Student: Which surface of the regulatory protein RecX, from unclassified Acidobacteriota, does this 65-residue minibinder cover?

Target: MNEIYGHALKLLSARDYTVAKLREKLEAKFGRVPDEVLDRLIRKRFLDDRRFAENYVDKRKNRGAVALREELLARGVEADLAGEILAGSGWPSLPDAVKAKMNDWNLRAPLQSRDAGRLFRALLRLGYDEDAIREEIERLEQ

Starting binder: MSEKERLSKELEEKLKKFVELVEGGKLSDNEKHSWQRSLGLQAHESGNDELEKKVDRELAKARNR

Predicted complex (target, then binder):
């Protein structure tokens, strides 16, 4: 127990983890991990999935909510928590994101097809809804 | 100086620095969490139970700032 707990603290000293990911790392090294190890880390607040998710999103302000949701799930954040954190994080609306991209790329309406395609793909990578993007860009091509 | 005494001294110095930075408003939330994890490791490695309790108290205070 102390050996597993000590190793967990070494891992955490280098970077943050979710409970699920730290358990996975510890199980890979030690096999079975007693629940008391993780419970102790949670009680002392060395593990906190909400903190992990909040910090993860805060550091990646250049990504969209849909992409970040998938990243949080892949890192062991539960779906309900991921949804809650992303809903509360104050994302730019699609129109505001479009305006920012057009300004950065020095684009003006009406958009040429090439520029509309570039904009569509960039907004999709940010995680905005595909149908919403299409509707917005079709409006700008007019 | 024994290994335990050396580790305890290093931990006390680091904890003092952490407290000063928190009280001075000089750490972001992410920085506080990074310090807290490092202090947690050092407290465990020290083997000094009294000092570990002190660290735990200071970390709890810092979470309320």
């Amino acid at each position: 127990m102390n050996e597993i707990y000590g190793h967990a603290l070494k891992l955490l000293s280098a970077r943050d983890y979710t409970v699920a990911k730290l358990r996975e790392k510890l199980e890979a090294k030690f096999g079975r991990v007693p629940d008391e190890v993780l419970d102790r880390l949670i009680r002392k607040r060395f593990l906190d999935d909400r903190r992990f998710a909040e910090n993860y999103v805060d550091k990646r302000k250049n990504r969209g909510a849909v992409a970040l949701r998938e990243e949080l799930l892949a890192r062991g954040v539960e779906a309900d928590l991921a949804g809650e954190i992303l809903a509360g994080s104050g994302w730019p609306s699609l129109p505001d994101a479009v305006k920012a991209k057009m300004n950065d790329w020095n684009l003006r309406a009406p958009l040429q097809s090439r520029d509309a395609g570039r904009l569509f793909r960039a907004l999709l990578r940010l995680g905005y809804d595909e149908d919403a993007i299409r509707e917005e860009i079709e409006r700008l091509e007019q | 100086m024994s290994e335990k005494e050396r580790l305890s001294k290093e931990l006390e110095e680091k904890l003092k620095k952490f407290v000063e930075l928190v009280e001075g408003g000089k750490l972001s939330d992410n920085e506080k969490h990074s310090w807290q994890r490092s202090l947690g490791l050092q407290a465990h490695e020290s083997g000094n139970d009294e000092l570990e309790k002190k660290v735990d108290r200071e970390l709890a205070k810092a979470r309320n700032r």

Tutor: It covers a target helix bearing Y5, L9 and S13, and a basic region where R40, K44, R45 and R51 accompany the aromatic F46. The binder's second and third helices make the contacts. All structures and outcomes here are computed, with no experiment to confirm them.

Student: What happens with the binder swap N30Q?

Tutor: Predicted binding is about the same. In helix 2, N30 grazes target N55 and K59, and the longer glutamine only brushes K59. The starting design remains the running best.

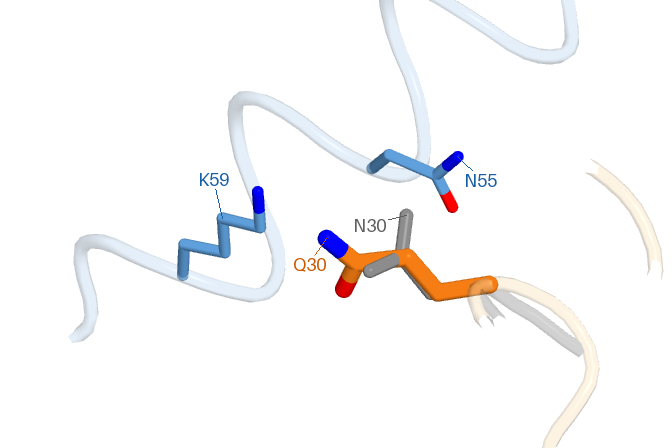
N30Q beside target N55 and K59, with the old side chain gray, the new one orange and target residues blue. Each close-up shows one of several predicted models, with close polar atoms joined by dashes; only those that persist from model to model count as bonds in the text.

Student: And Q36I, further along that helix?

Tutor: It is predicted to bind worse. Isoleucine rests against target F46, which glutamine hardly reaches, and binder R63 gains a hydrogen bond to target R45's backbone. However, binder R37 leaves target D16, and binder E52 loses its salt bridge to target K44, which may outweigh those additions.

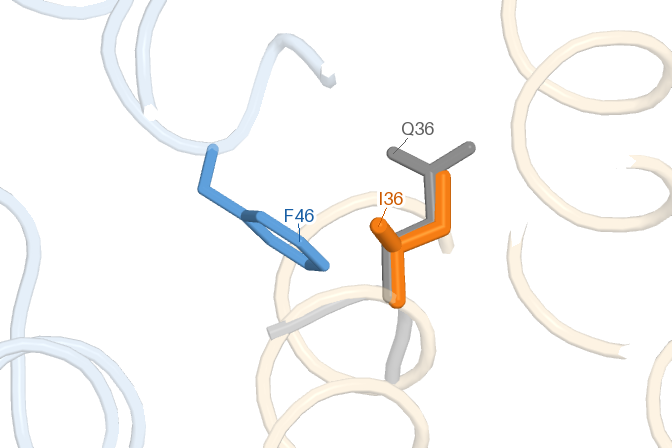
Q36I beside target F46.

Student: What about L41I?

Tutor: That brings a large predicted loss. The helix 2 leucine lies against target L9, K10 and S13, whereas the isoleucine candidate cannot be placed reliably. Branching close to the backbone may fit poorly here.

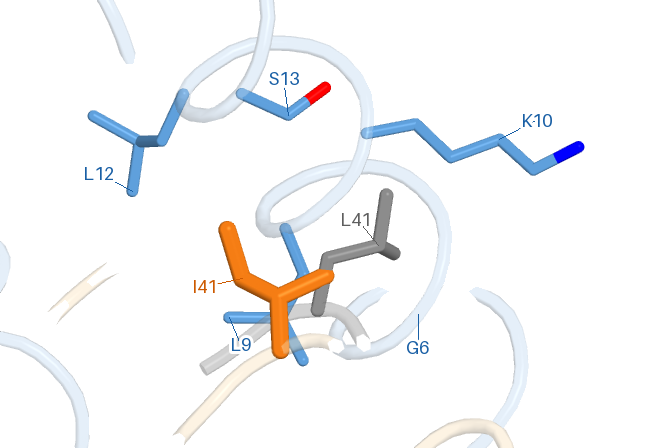
L41I with target G6, L9, K10, L12 and S13.

Student: How does Q36W fare?

Tutor: Worse, by prediction. Tryptophan turns a glancing contact with target F46 into packing against both R45 and F46, so the contacts don't explain the loss.

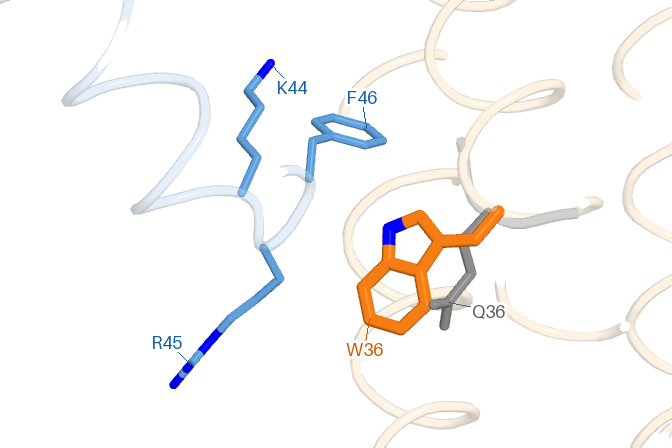
Q36W with target K44, R45 and F46.

Student: What if S38H comes with D56T?

Tutor: The pair is predicted to bind far worse, with no dependable bound arrangement. Binder S38 has no stable target contact, while D56, in helix 3, forms a salt bridge with target K44. Removing that charge could matter, but neither swap is tested alone.

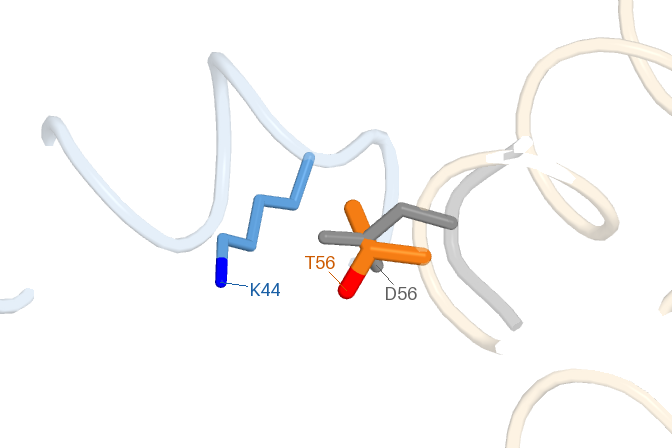
D56T beside target K44.

Student: And F18Y with H44Y?

Tutor: This is a predicted gain, and both enter the running best. In helix 2, Y44 keeps histidine's contacts with target Y5, G6 and L9 and adds a hydrogen bond to target N2's backbone. Position 18, in helix 1, has no lasting target contact either way. That makes Y44 the likelier contributor, though the pair doesn't isolate it.

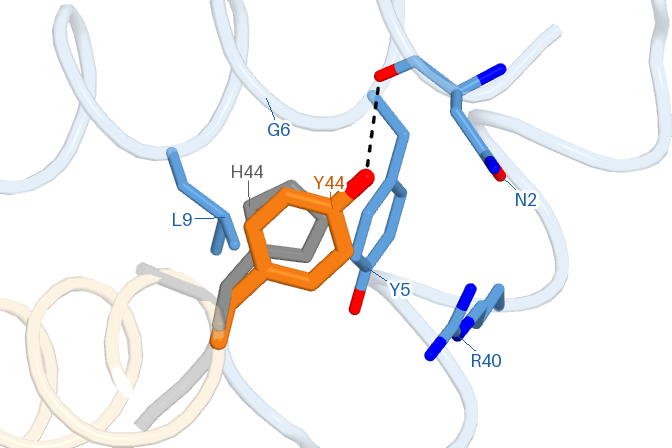
H44Y with target N2, Y5, G6, L9 and R40.

Student: What does G40Y do on that background?

Tutor: Predicted binding falls sharply. The helix 2 glycine skims target L9 and F46, while tyrosine presses on both, plus Y5 and K44. Binder R37 gains target F46 but loses D16, binder L41 loses target S13, and binder E52 loses its bridge to target K44. The ring probably wedges into a space too tight for it.

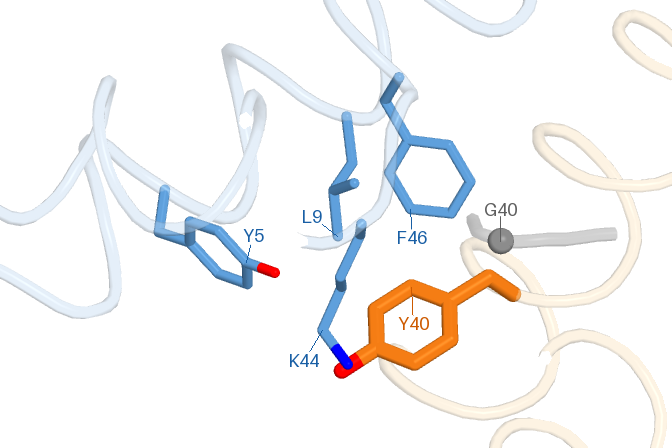
G40Y with target Y5, L9, K44 and F46.

Student: What about reversing a charge with E3K?

Tutor: The prediction hardly moves. Neither side chain engages the target steadily from helix 1, and E3 stays.

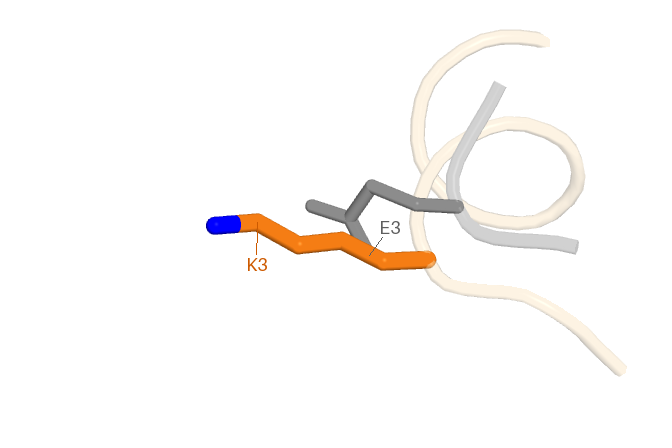
E3K, with no target residue near enough to draw.

Student: And Y44F, which removes the hydroxyl?

Tutor: It is predicted to bind about equally, so Y44 stays. Phenylalanine gives up the hydrogen bond but still touches target N2, Y5, G6 and L9. The ring's packing therefore seems more important than that bond.

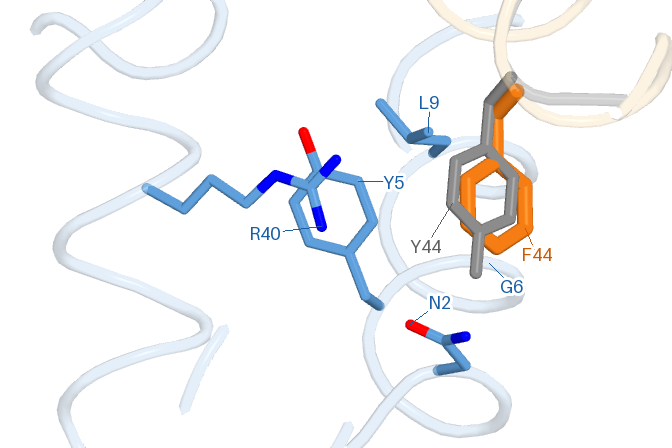
Y44F with target N2, Y5, G6, L9 and R40.

Student: How about Y44M with R63E?

Tutor: The predicted loss is large, and the binder's placement becomes uncertain. Methionine removes the ring lying on the target helix. In helix 3, R63 contacts target R45 and hydrogen-bonds to target K44's backbone, a bond glutamate cannot donate. Either swap could be responsible.

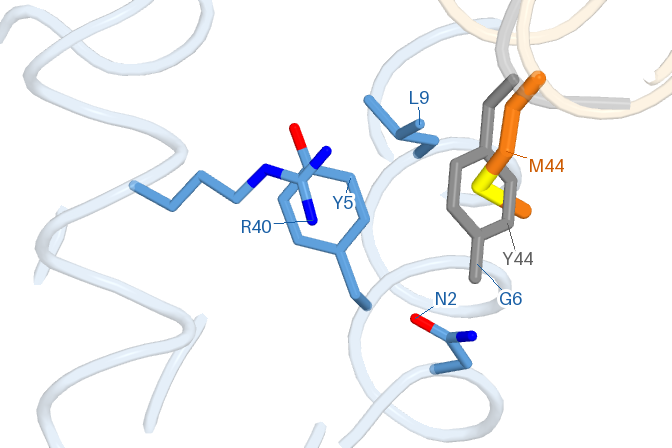
Y44M with target N2, Y5, G6, L9 and R40.

Student: And L41V with E52I?

Tutor: That candidate is predicted to bind far worse and finds no convincing position. Valine shortens the side chain facing target L9, K10 and S13, and branches early like isoleucine. E52I removes helix 3's charge partner for target R40 and K44. Both may hurt.

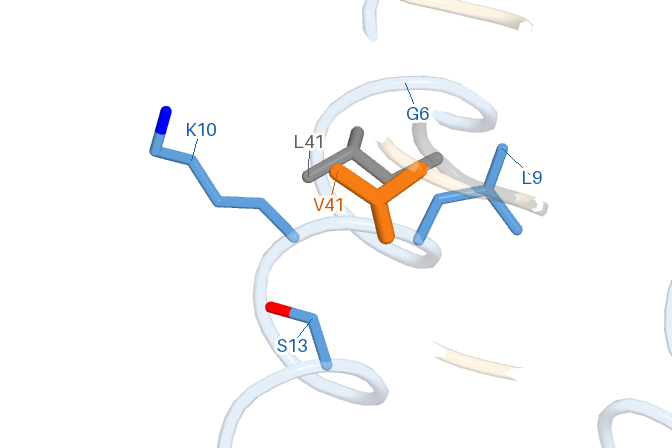
L41V with target G6, L9, K10 and S13.

Student: What does L41Y give?

Tutor: A predicted gain, making it the running best. Tyrosine meets the same target residues as leucine, L9, K10 and S13, so new partners don't explain it. Its flat ring may cover that stretch of helix more fully.

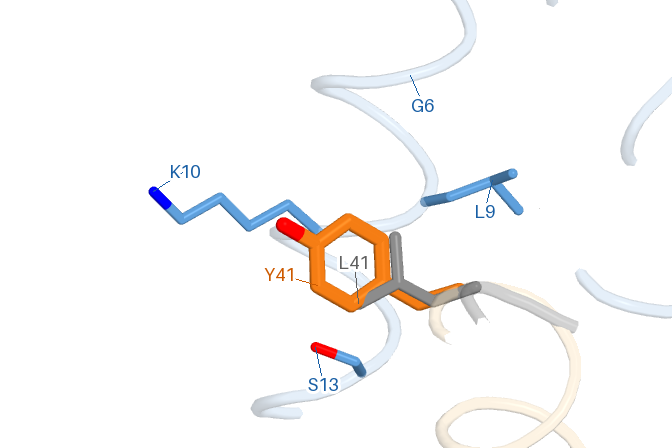
L41Y with target G6, L9, K10 and S13.

Student: What about Q36K, R37Q and Y41M together?

Tutor: They bring a large predicted loss, leaving no trustworthy complex. In helix 2, R37 lies against target L12 and D16 and hydrogen-bonds to L12's backbone. Shortening it, removing the Y41 ring or adding lysine near a basic surface could each contribute.

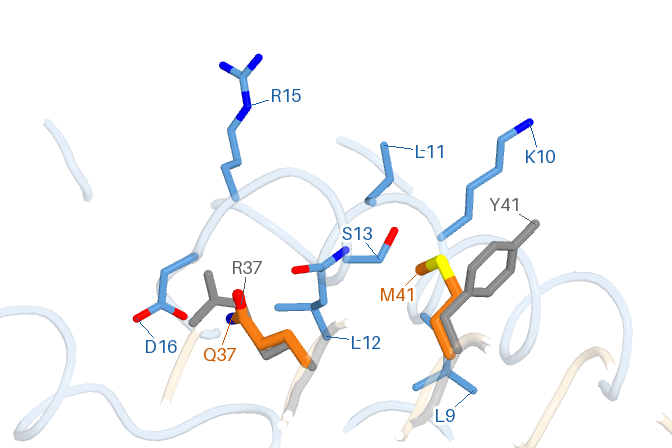
R37Q and Y41M overlaid on the earlier design's pose, with target residues including L9, L12, S13 and D16.

Student: And E52M, D56G and R63I, all in helix 3?

Tutor: Modelled binding is far worse. Binder positions 52 and 56 lose their salt bridges to target K44 and all steady contact, although I63 still meets target R45. Lost charge pairing is a plausible cause, and glycine may also loosen the helix.

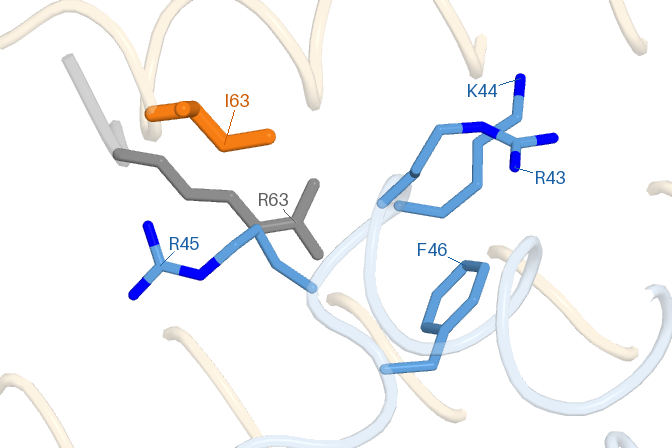
R63I with target R43, K44, R45 and F46.

Student: How do R37D, Y41W and R63Q fare?

Tutor: They too are predicted to bind far worse, without a reliable docking position. Aspartate puts negative charge near target D16, tryptophan may crowd the target helix, and glutamine shortens the side chain meeting target R45. Their effects can't be separated.

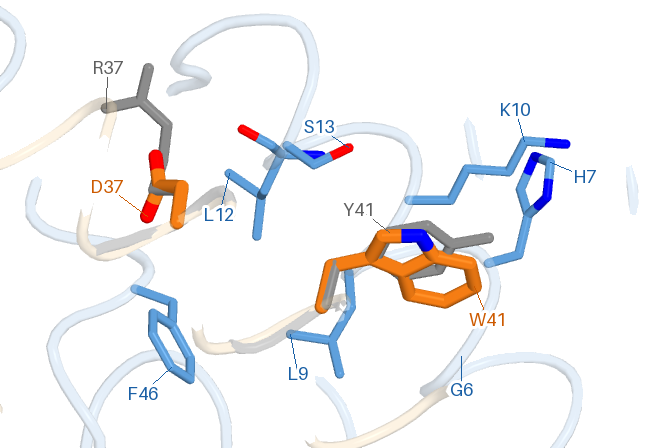
Y41W and R37D overlaid on the earlier design's pose, with target residues including L9, K10, L12 and S13.

Student: What about N30S?

Tutor: There is no clear predicted change, so N30 stays. In the running best, N30 now touches and hydrogen-bonds to target N55. Serine bonds to target K59 instead, apparently an even trade.

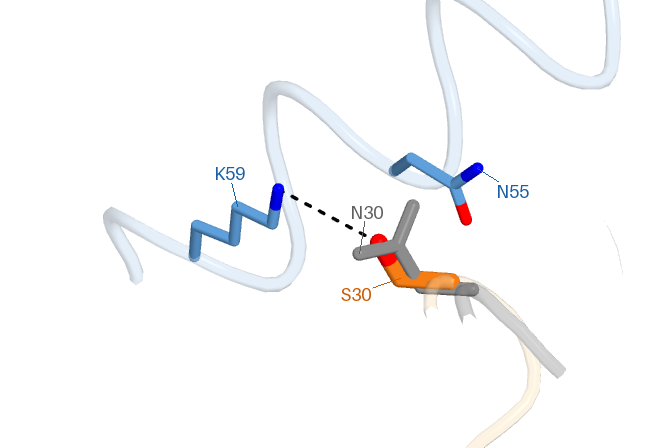
N30S beside target N55 and K59.

Student: And N30S combined with H33S and Q36E?

Tutor: This candidate is predicted to bind better, and all three swaps are kept. Binder S30 touches target N55 and bonds to target K59. Nearby in helix 2, S33 keeps histidine's contact with target R51 and adds a hydrogen bond. Binder E36 still only grazes target F46, though its charge may suit the basic surroundings, and binder D56 gains packing against target K44. Since N30S alone is neutral, the gain probably needs at least one of the others.

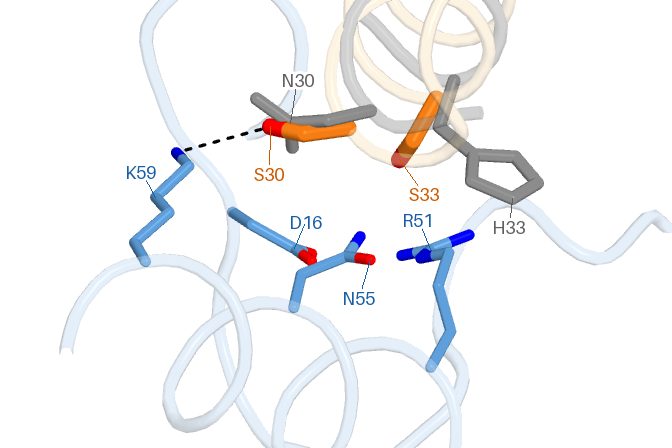
H33S and N30S with target D16, R51, N55 and K59.

Student: What happens with E36D and R37G?

Tutor: A large predicted loss follows. Binder position 36 stays at the edge of target F46. G37 merely skims target L12 and S13, giving up arginine's backbone bond to L12 and the salt bridge it now makes with D16. Binder S33 shifts its hydrogen bond from target R51 to N55, and binder S30 loses its packing on N55. Losing arginine seems the likelier cause, though it isn't isolated.

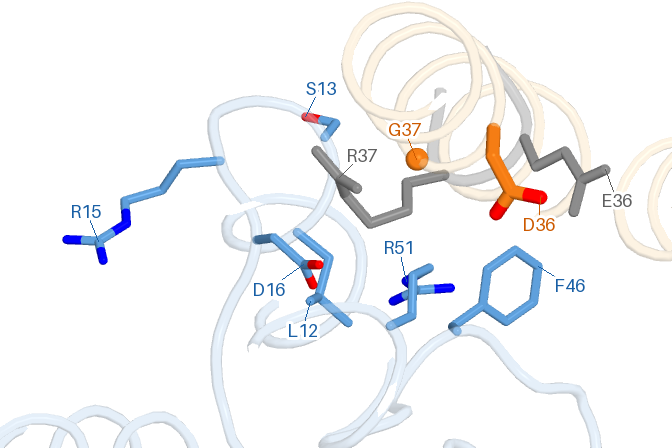
R37G and E36D with target L12, S13, R15, D16, F46 and R51.

Student: Which design is best overall?

Tutor: The one carrying F18Y, N30S, H33S, Q36E, L41Y and H44Y. It is predicted to bind far better than the start, with a confidently modelled interface.

Final binder: MSEKERLSKELEEKLKKYVELVEGGKLSDSEKSSWERSLGYQAYESGNDELEKKVDRELAKARNR

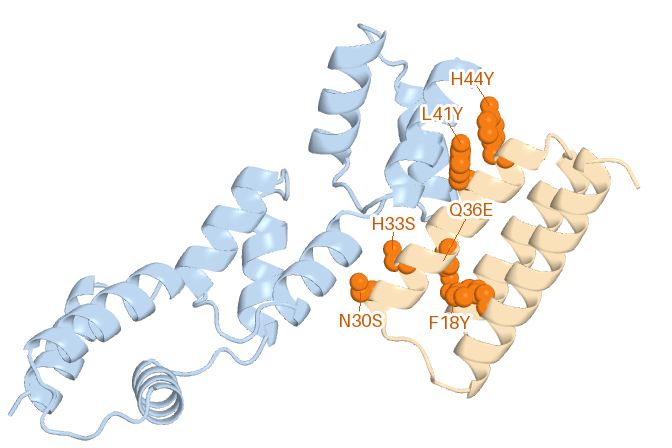
The final complex, with the target pale blue, the binder pale orange and side chains differing from the start as orange spheres.

Student: So what does this target want from a binder?

Tutor: The predictions favor aromatic rings against the target helix running from N2 to S13: tyrosine at binder position 41, and tyrosine or phenylalanine at 44. They favor keeping binder R37 to reach target L12 and D16, and the acidic E52 and D56 to pair with the target's R40 and K44 patch. Binder R63 meets the target's K44 backbone and R45. Support for these charged positions comes only from combined swaps. Binder L59 covers target F46 but is never varied.

Small hydrogen-bonding serines at binder positions 30 and 33, facing target R51, N55 and K59, are favored as a group with binder E36. The predictions argue against bulk at binder position 40, early branching at 41, large hydrophobic side chains at 36, and combinations that remove R37 or the acids that meet target K44.